# Nanobody replacements against an acyl carrier protein

A phenylalanine sits at the centre of this site on the acyl carrier protein from Hyphomicrobiales. Its ring projects from a helix, with hydrophobic side chains on one side and several glutamates on the other.

Target sequence: MNVREAVEDAMRQVFPSFTGPVPNELSAADVPGWDSFAHVRLMFEIESRLGCEIDVTQTYEFQDVGELMTHLAGLKHG

Starting nanobody (VHH): QVQLVESGGGLVQAGGSLRLSCAASGFTSSILRVAWYRQAPGKEREWVAAITFLEDTLRYADSVKGRFTISRDNAKNTVYLQMNSLKPEDTAVYYCNVAVMISERVVERYWGQGTQVTVSA

The two are predicted to dock like this:
């Protein structure tokens, strides 16, 4: 499963009422219910799909899904 | 003081079973997730299974699906990994990893010392 697939699939799991597209510019402000705990749930769902350890605290600093995916790509290949 | 103690490892024949325990103590903040990882000699540590505490969501690596089951006992603050149909390739040190929300937007992870699982042919 590639990074974009993992993020999109995890988002559908964590935010079931969000049915829109997941462009790189999508931020937490665009998704109802994306609070601090939902963010943690999202990172753990992504972690399970990619099989890597994510530093959840660091991921709060990303402005959008594009920054998140760039970071995750570094973990998967690094 | 936070402590994680894994137990239940040992030597077992292929096809056999073991149950690992991860006993957590000293946590004053909410545990978010417990995960099991394993590391075989000369290999990188790999994720095996996880349980979230908010939703009791269970996740498994493909290599262990149908053979391993993760569960928890909140009264004892303990997470279990039931390992059935063990194979020699399951031989590794198994580590418990606990994620805790220590403040808003700060998540820390704690590792146990590991427990050895050896599966002989």
């Amino acid at each position: 499963m590639n990074v974009r697939e993992a993020v999109e699939d995890a988002m559908r799991q964590v935010f079931p009422s969000f049915t829109g597209p997941v462009p790189n510019e999508l931020s937490a402000a665009d998704v109802p219910g994306w609070d601090s705990f939902a963010h943690v749930r999202l990172m753990f769902e992504i972690e399970s799909r990619l099989g890597c350890e994510i530093d959840v605290t660091q991921t709060y600093e990303f402005q959008d899904v594009g920054e998140l995916m760039t970071h995750l790509a570094g973990l998967k290949h690094g | 003081q936070v402590q994680l103690v894994e137990s239940g490892g040992g030597l077992v024949q292929a096809g056999g079973s073991l149950r690992l325990s991860c006993a957590a103590s000293g946590f004053t903040s909410s545990i978010l997730r417990v995960a099991w990882y394993r590391q075989a000699p000369g290999k990188e540590r790999e994720w095996v299974a996880a349980i979230t505490f908010l939703e009791d969501t269970l996740r498994y690596a493909d290599s262990v699906k149908g053979r391993f089951t993760i569960s928890r006992d909140n009264a004892k603050n303990t997470v279990y990994l039931q390992m059935n149909s063990l194979k020699p390739e399951d031989t590794a040190v198994y580590y418990c990893n606990v994620a805790v929300m220590i403040s808003e937007r700060v998540v820390e992870r704690y590792w146990g010392q590991g427990t050895q699982v050896t599966v002989s042919a």

Nothing here is measured: every structure and outcome is a prediction. Numbering is sequential along each chain and follows no antibody scheme. Each round makes replacements in the reference, the best binder so far, which at first is the starting design.

## Round 1: A to L at position 99, E to D at 104, R to K at 109

In CDR3, A99 rests on target F44, E104 grazes target S36, and R109 forms salt bridges with target E47 and E53. Think of this set as a downgrade to predicted binding. No reliable pose emerges. Leucine may crowd the ring, or lysine may bridge the glutamates less well.

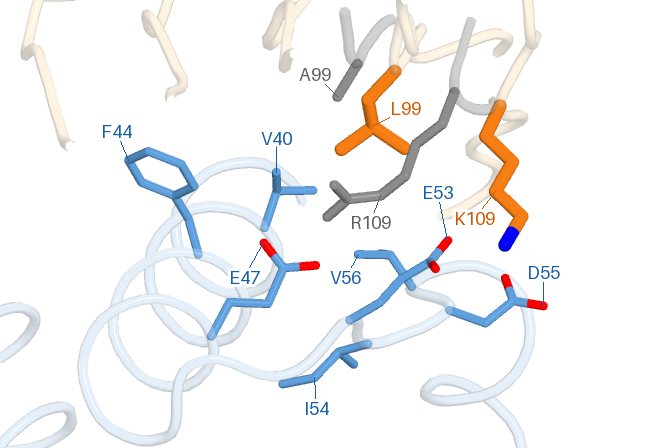
R to K at 109 and A to L at 99 near target F44, E47 and E53, with old side chains gray, new ones orange and target residues blue. Dashes in these pictures mark polar contacts in a single prediction; the text follows the consensus of the predictions, so the two can differ.

## Round 2: M to Q at position 101, R to N at 105, V to M at 107

These CDR3 residues lie against target F37, Y60 and V56, respectively. In the presence of the replacements, predicted binding appears greatly diminished. The binder's placement is uncertain, perhaps because polar amides cover the aromatic rings poorly.

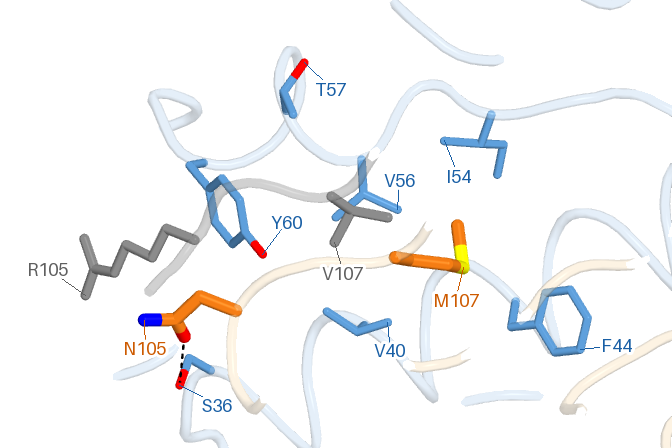
R to N at 105 and V to M at 107, with target V56, T57 and Y60.

## Round 3: F to L at position 53, E to G at 55, D to G at 56

Of these CDR2 residues, only E55 makes steady contact, pairing its charge with target R41. Summary for the trio: a large predicted setback. There is no dependable structure to explain it, and the replacements cannot be judged separately.

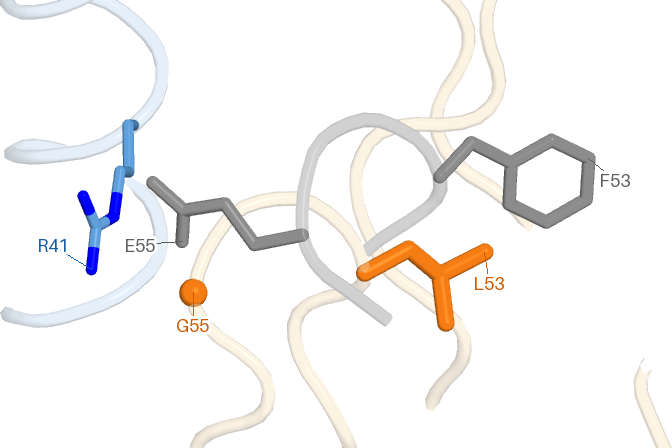
E to G at 55 and F to L at 53, with target R41.

## Round 4: R to D at position 105

Binder R105 leans on target Y60. Think of aspartate here as a major downgrade to expected binding. The complex cannot be modelled with confidence. A short acid probably cannot cover the tyrosine as arginine's long chain and flat tip do.

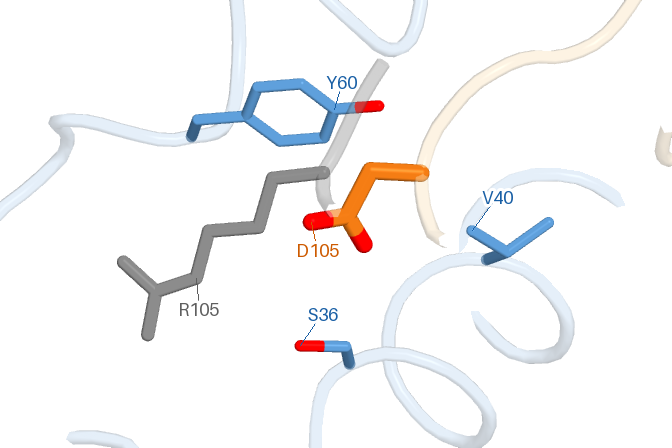
R to D at 105, with target S36, V40 and Y60.

## Round 5: R to T at position 33, R to K at 59 and 109

R33 in CDR1 lies on target F44, pairs with E47 and hydrogen-bonds to S48. R59 in CDR2 pairs with target E45, and binder R109 with target E47 and E53. With these replacements present, modelled binding appears much weaker. No trustworthy pose results. Lysine keeps the charge but offers fewer hydrogen bonds, which may matter, as may the shortening at 33.

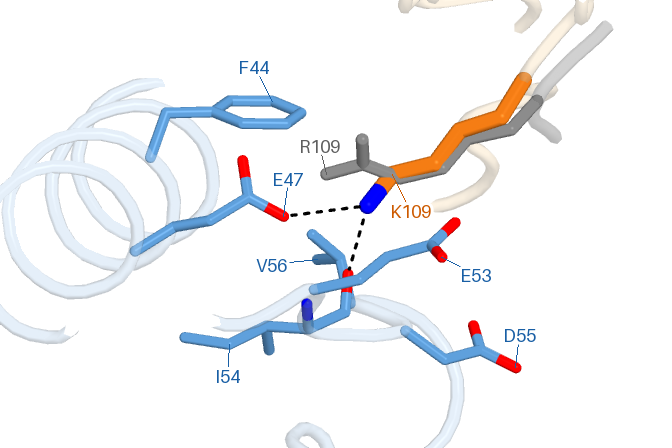
R to K at 109, with target E47, E53 and I54.

## Round 6: E to S at position 55, V to F at 107

Binder E55 pairs with target R41, while V107 touches target V56 and makes a backbone hydrogen bond to target T57. Summary for the pair: a predicted setback. The binding geometry is unresolved, so crowding by phenylalanine is only a possibility.

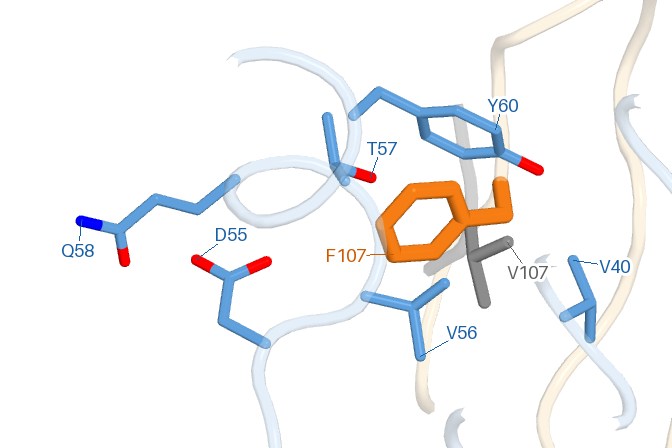
V to F at 107, overlaid on the earlier design's pose, with target V56, T57 and Y60.

## Round 7: L to I at position 54, V to S at 106

L54 in CDR2 meets target F37, and V106 in CDR3 brushes target T57. Think of these replacements as a downgrade to computed binding. No clear pose shows whether isoleucine's different branching or serine's polarity is responsible.

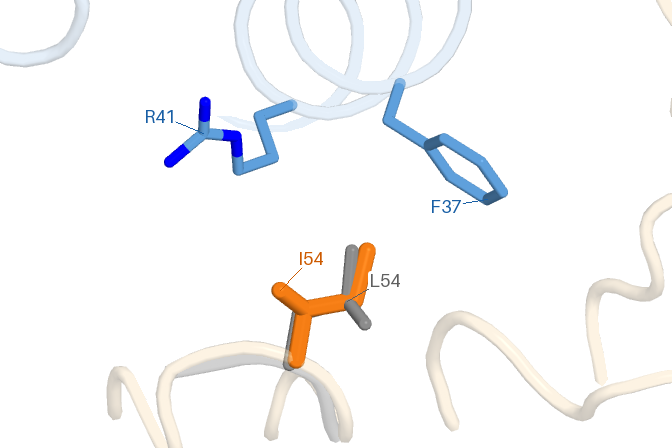
L to I at 54, with target F37 and R41.

## Round 8: L to P at position 32, R to S at 105

L32 in CDR1 covers target V40 and F44, and binder R105 meets target Y60. In the presence of both replacements, predicted binding appears sharply reduced. The binder finds no convincing placement. Proline may distort CDR1, and serine may fall short of the tyrosine.

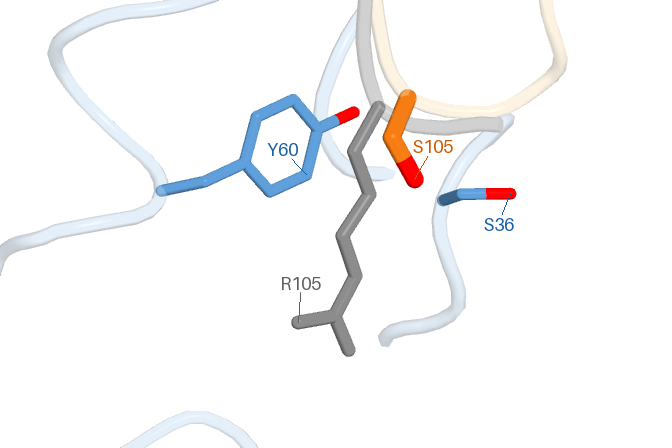
R to S at 105, with target S36 and Y60.

## Round 9: R to L at position 33, E to Q at 55, M to V at 101

Binder R33 engages target F44, E47 and S48, while E55 meets target R41 and M101 meets target F37. Summary for this set: a neutral change in predicted binding, so the reference stays.

L33 keeps nonpolar contact with target F44 and E47, Q55 hydrogen-bonds to target Q13, and V101 only skims target V40. Target E45 loses its salt bridge with binder R59 but gains a hydrogen bond from binder T52. The rearranged contacts seem to offset those lost.

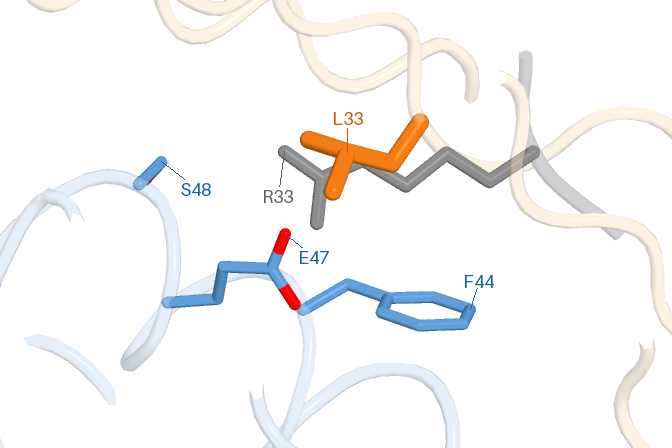
R to L at 33, with target F44, E47 and S48.

## Round 10: R to I at position 105

Binder R105 sits against target Y60. Think of isoleucine as a steep downgrade to predicted binding. No pose is well supported, but hydrophobicity alone apparently cannot stand in for arginine's reach, shape or charge.

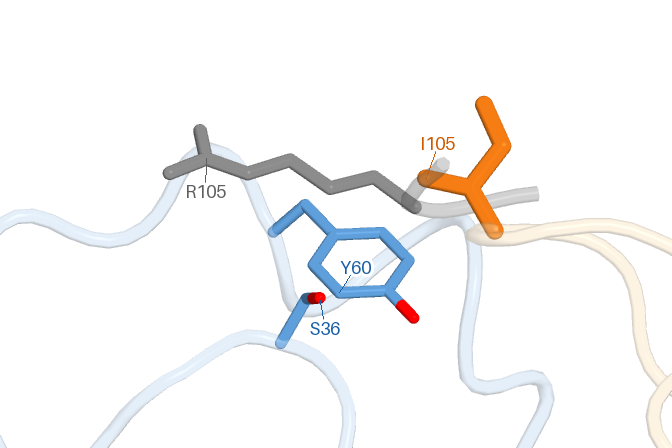
R to I at 105, with target S36 and Y60.

## Round 11: E to G at position 55, S to A at 103

Binder E55 forms a salt bridge with target R41, and S103 in CDR3 has no lasting contact. In the presence of this pair, predicted binding appears enhanced, and the variant becomes the reference.

Neither new residue holds a steady contact. Binder L54 now lies against target R41, although framework R45 loses its salt bridge to target E53. Glycine may let CDR2 settle differently, but its effect is not isolated from alanine's.

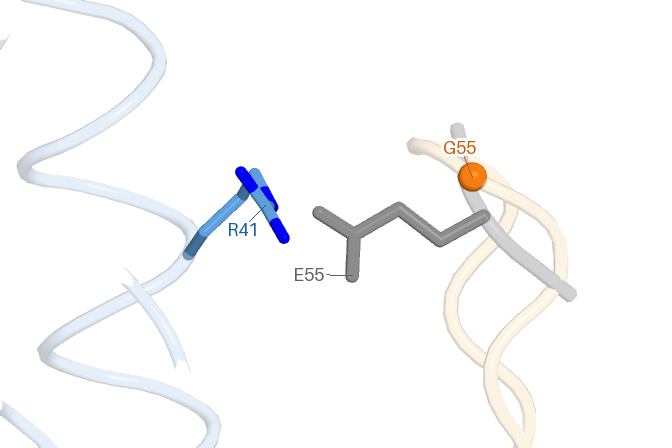
E to G at 55, with target R41.

## Round 12: T to D at position 52, F to L at 53, D to G at 56

In CDR2, T52 grazes target F44, while F53 and D56 make no steady contact. Summary for the trio: a predicted improvement, carried forward.

D52 presses on target F44 despite the nearby like charge of E45, and binder R33 regains a hydrogen bond to the F44 backbone that it lost in round 11. Closer enclosure of the ring may explain the gain. The reference now contains every replacement from round 3, so their effect seems to depend on context.

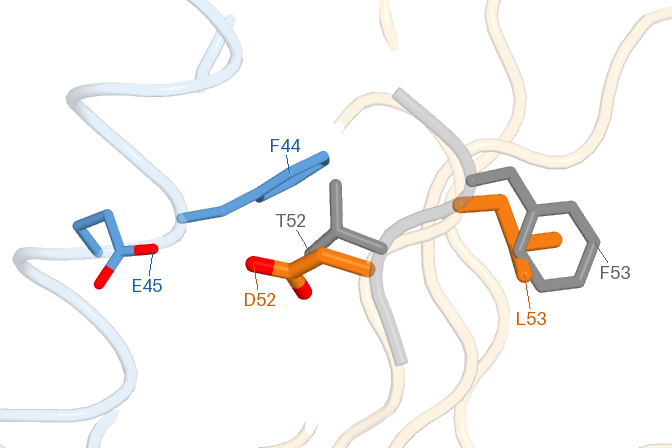
T to D at 52 and F to L at 53, with target F44 and E45.

## Round 13: R to K at position 33, L to F at 54

Binder R33 engages target F44, E47 and S48, and L54 rests on target V40 and R41. Think of this pair as a large downgrade to modelled binding.

K33 keeps the salt bridge but loses the hydrogen bond to the target F44 backbone. F54 spreads onto target F37 and F44, while binder D52 leaves F44 and framework Y37 loses its bond to target E47. The larger ring may displace useful neighbours, though lysine could also be responsible.

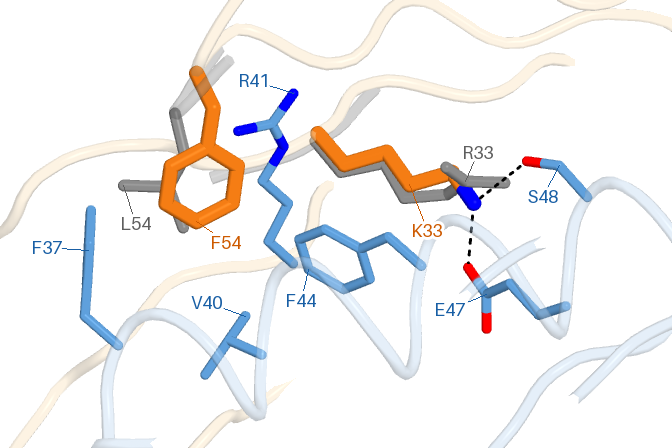
R to K at 33 and L to F at 54, with target F37, F44, E47 and S48.

## Round 14: V to T at position 34

V34 in CDR1 has no steady contact with the target. In the presence of threonine, computed binding appears enhanced, and the replacement is kept. T34 makes no steady contact either, but binder T57 gains a hydrogen bond to target E45. The effect is probably indirect, perhaps a small shift in CDR2.

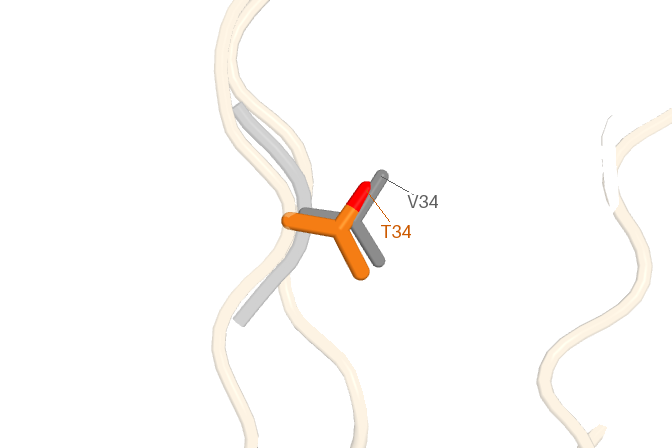
V to T at 34, with no target residue close enough to draw.

## Round 15: R to Y at position 33, R to P at 109

Both arginines pair with target E47. R33 also covers target F44, and R109 hydrogen-bonds to the backbone of target I54. Summary for these replacements: a severe predicted setback. No credible pose remains. Leaving E47 without these partners is a plausible cause, as is strain from proline in CDR3.

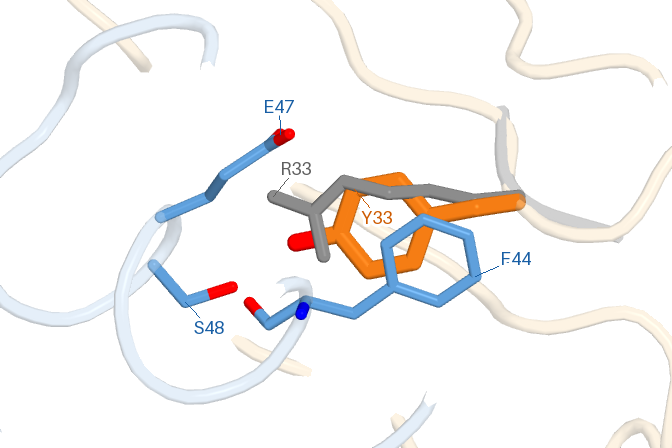
R to Y at 33, overlaid on the earlier design's pose, with target F44, E47 and S48.

## Round 16: R to G at position 105

Binder R105 still lies on target Y60. Think of glycine as a downgrade to predicted binding. G105 only brushes the surface. Binder M101 and V107 pick up target V40, while L54 lets go of target F37. The new contacts apparently do not make up for an uncovered tyrosine.

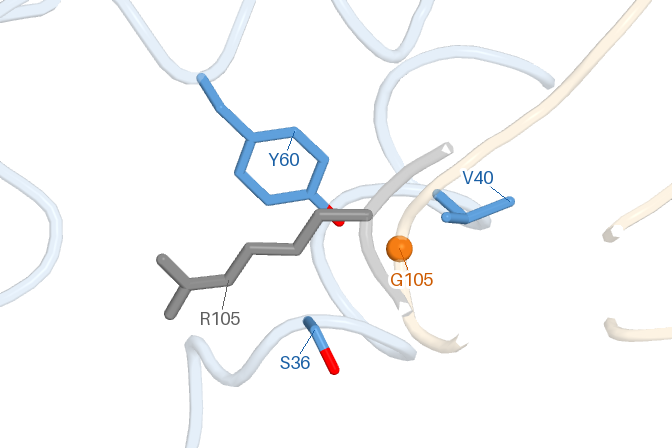
R to G at 105, with target S36, V40 and Y60.

## Round 17: L to K at position 54, A to S at 99

Binder L54 spans target F37, V40 and R41, and A99 meets target F44. With both replacements present, expected binding appears greatly diminished. K54 keeps only a faint contact with target F37. S99 stays on target F44, but binder D52 leaves it. Lysine probably suits a hydrophobic patch beside an arginine poorly, though serine may contribute.

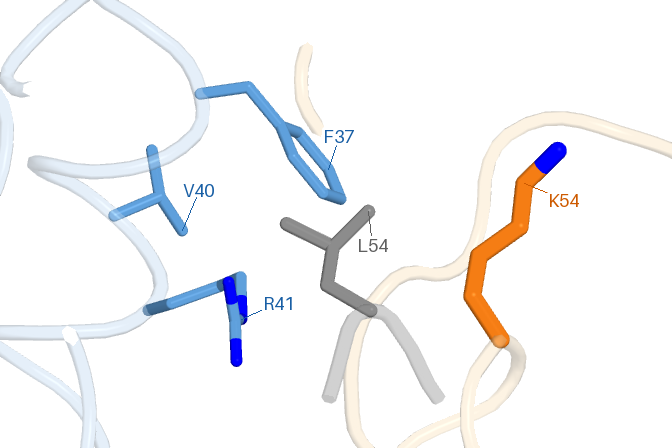
L to K at 54, with target F37, V40 and R41.

## Round 18: E to Q at position 104

Binder E104 just reaches target S36. Summary for glutamine: a neutral change in predicted binding, not carried forward. Q104 makes the same glancing contact, suggesting that charge matters little at this edge.

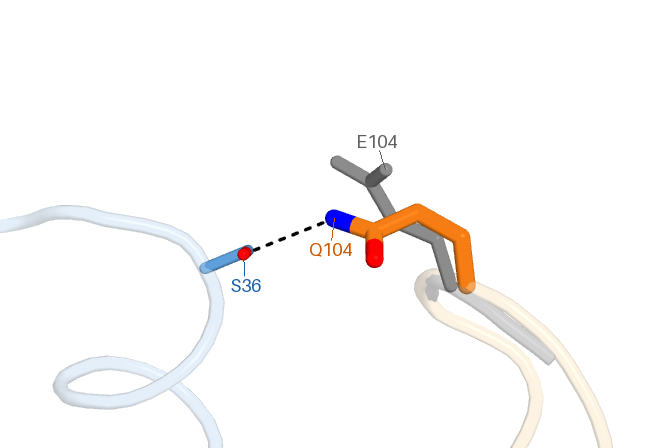
E to Q at 104, with target S36.

## Round 19: G to Y at position 55, R to Y at 59, V to I at 107

Binder G55 grazes target R41, R59 pairs with target E45 and hydrogen-bonds to Q13, and V107 meets target V56 and T57. Think of this set as a downgrade to modelled binding.

Y55 lies on target R41, Y59 trades the salt bridge for a hydrogen bond, and I107 keeps valine's contacts. Binder D52 loses target F44, and binder L54 loses target V40. The cost may therefore lie in CDR2.

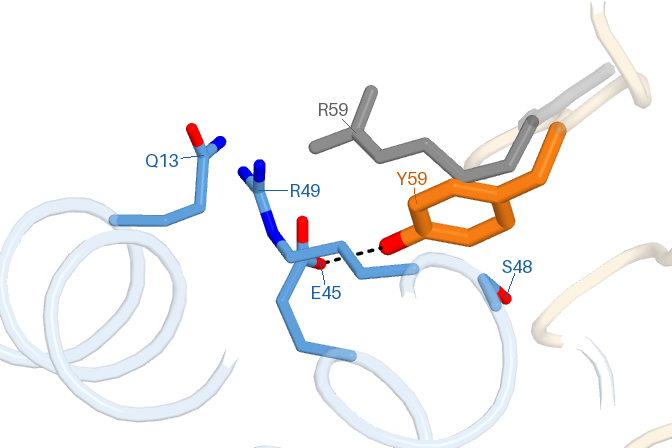
R to Y at 59, with target Q13, E45, S48 and R49.

## The final design

The best design overall comes from round 14 and is predicted to bind far better than the start. It carries V to T at position 34, T to D at 52, F to L at 53, E to G at 55, D to G at 56 and S to A at 103.

Final sequence: QVQLVESGGGLVQAGGSLRLSCAASGFTSSILRTAWYRQAPGKEREWVAAIDLLGGTLRYADSVKGRFTISRDNAKNTVYLQMNSLKPEDTAVYYCNVAVMIAERVVERYWGQGTQVTVSA

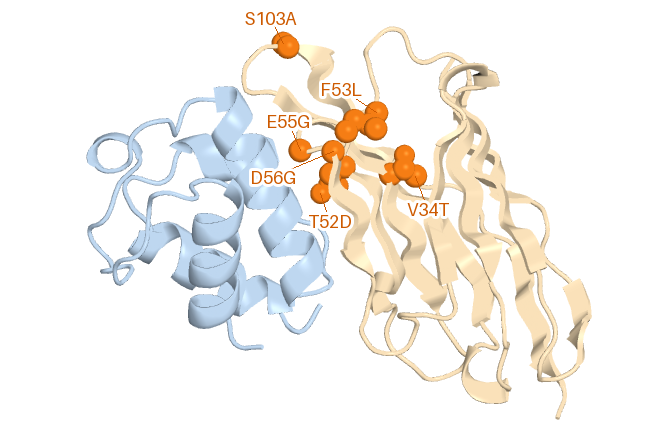
The whole final complex, with the target pale blue, the binder pale orange and side chains that differ from the start as orange spheres.

## What this target wants

The predictions favor a close fit around target F44, supplied in the confidently modelled final interface by binder L32, R33, D52 and a small A99. Beside it, they favor nonpolar side chains: L54 across target F37, V40 and R41, M101 on target F37, and V107 on target V56.

The target's glutamates are met by long positive side chains, with binder R33 and R109 at E47 and R59 at E45, although leucine at 33 is tolerated in one combination. Binder Y37, N97 and W111 add hydrogen bonds at target E53. The clearest single preference is for arginine at 105, against target Y60, where aspartate, isoleucine and glycine each lower predicted binding.

The predictions argue against replacing that arginine and, less certainly because the changes come in groups, against replacing R109, putting charge or bulk at 54, or introducing proline at contact positions. They favor keeping the main contacts and adjusting nearby positions, as with T34 and the combination of D52 with glycines in CDR2.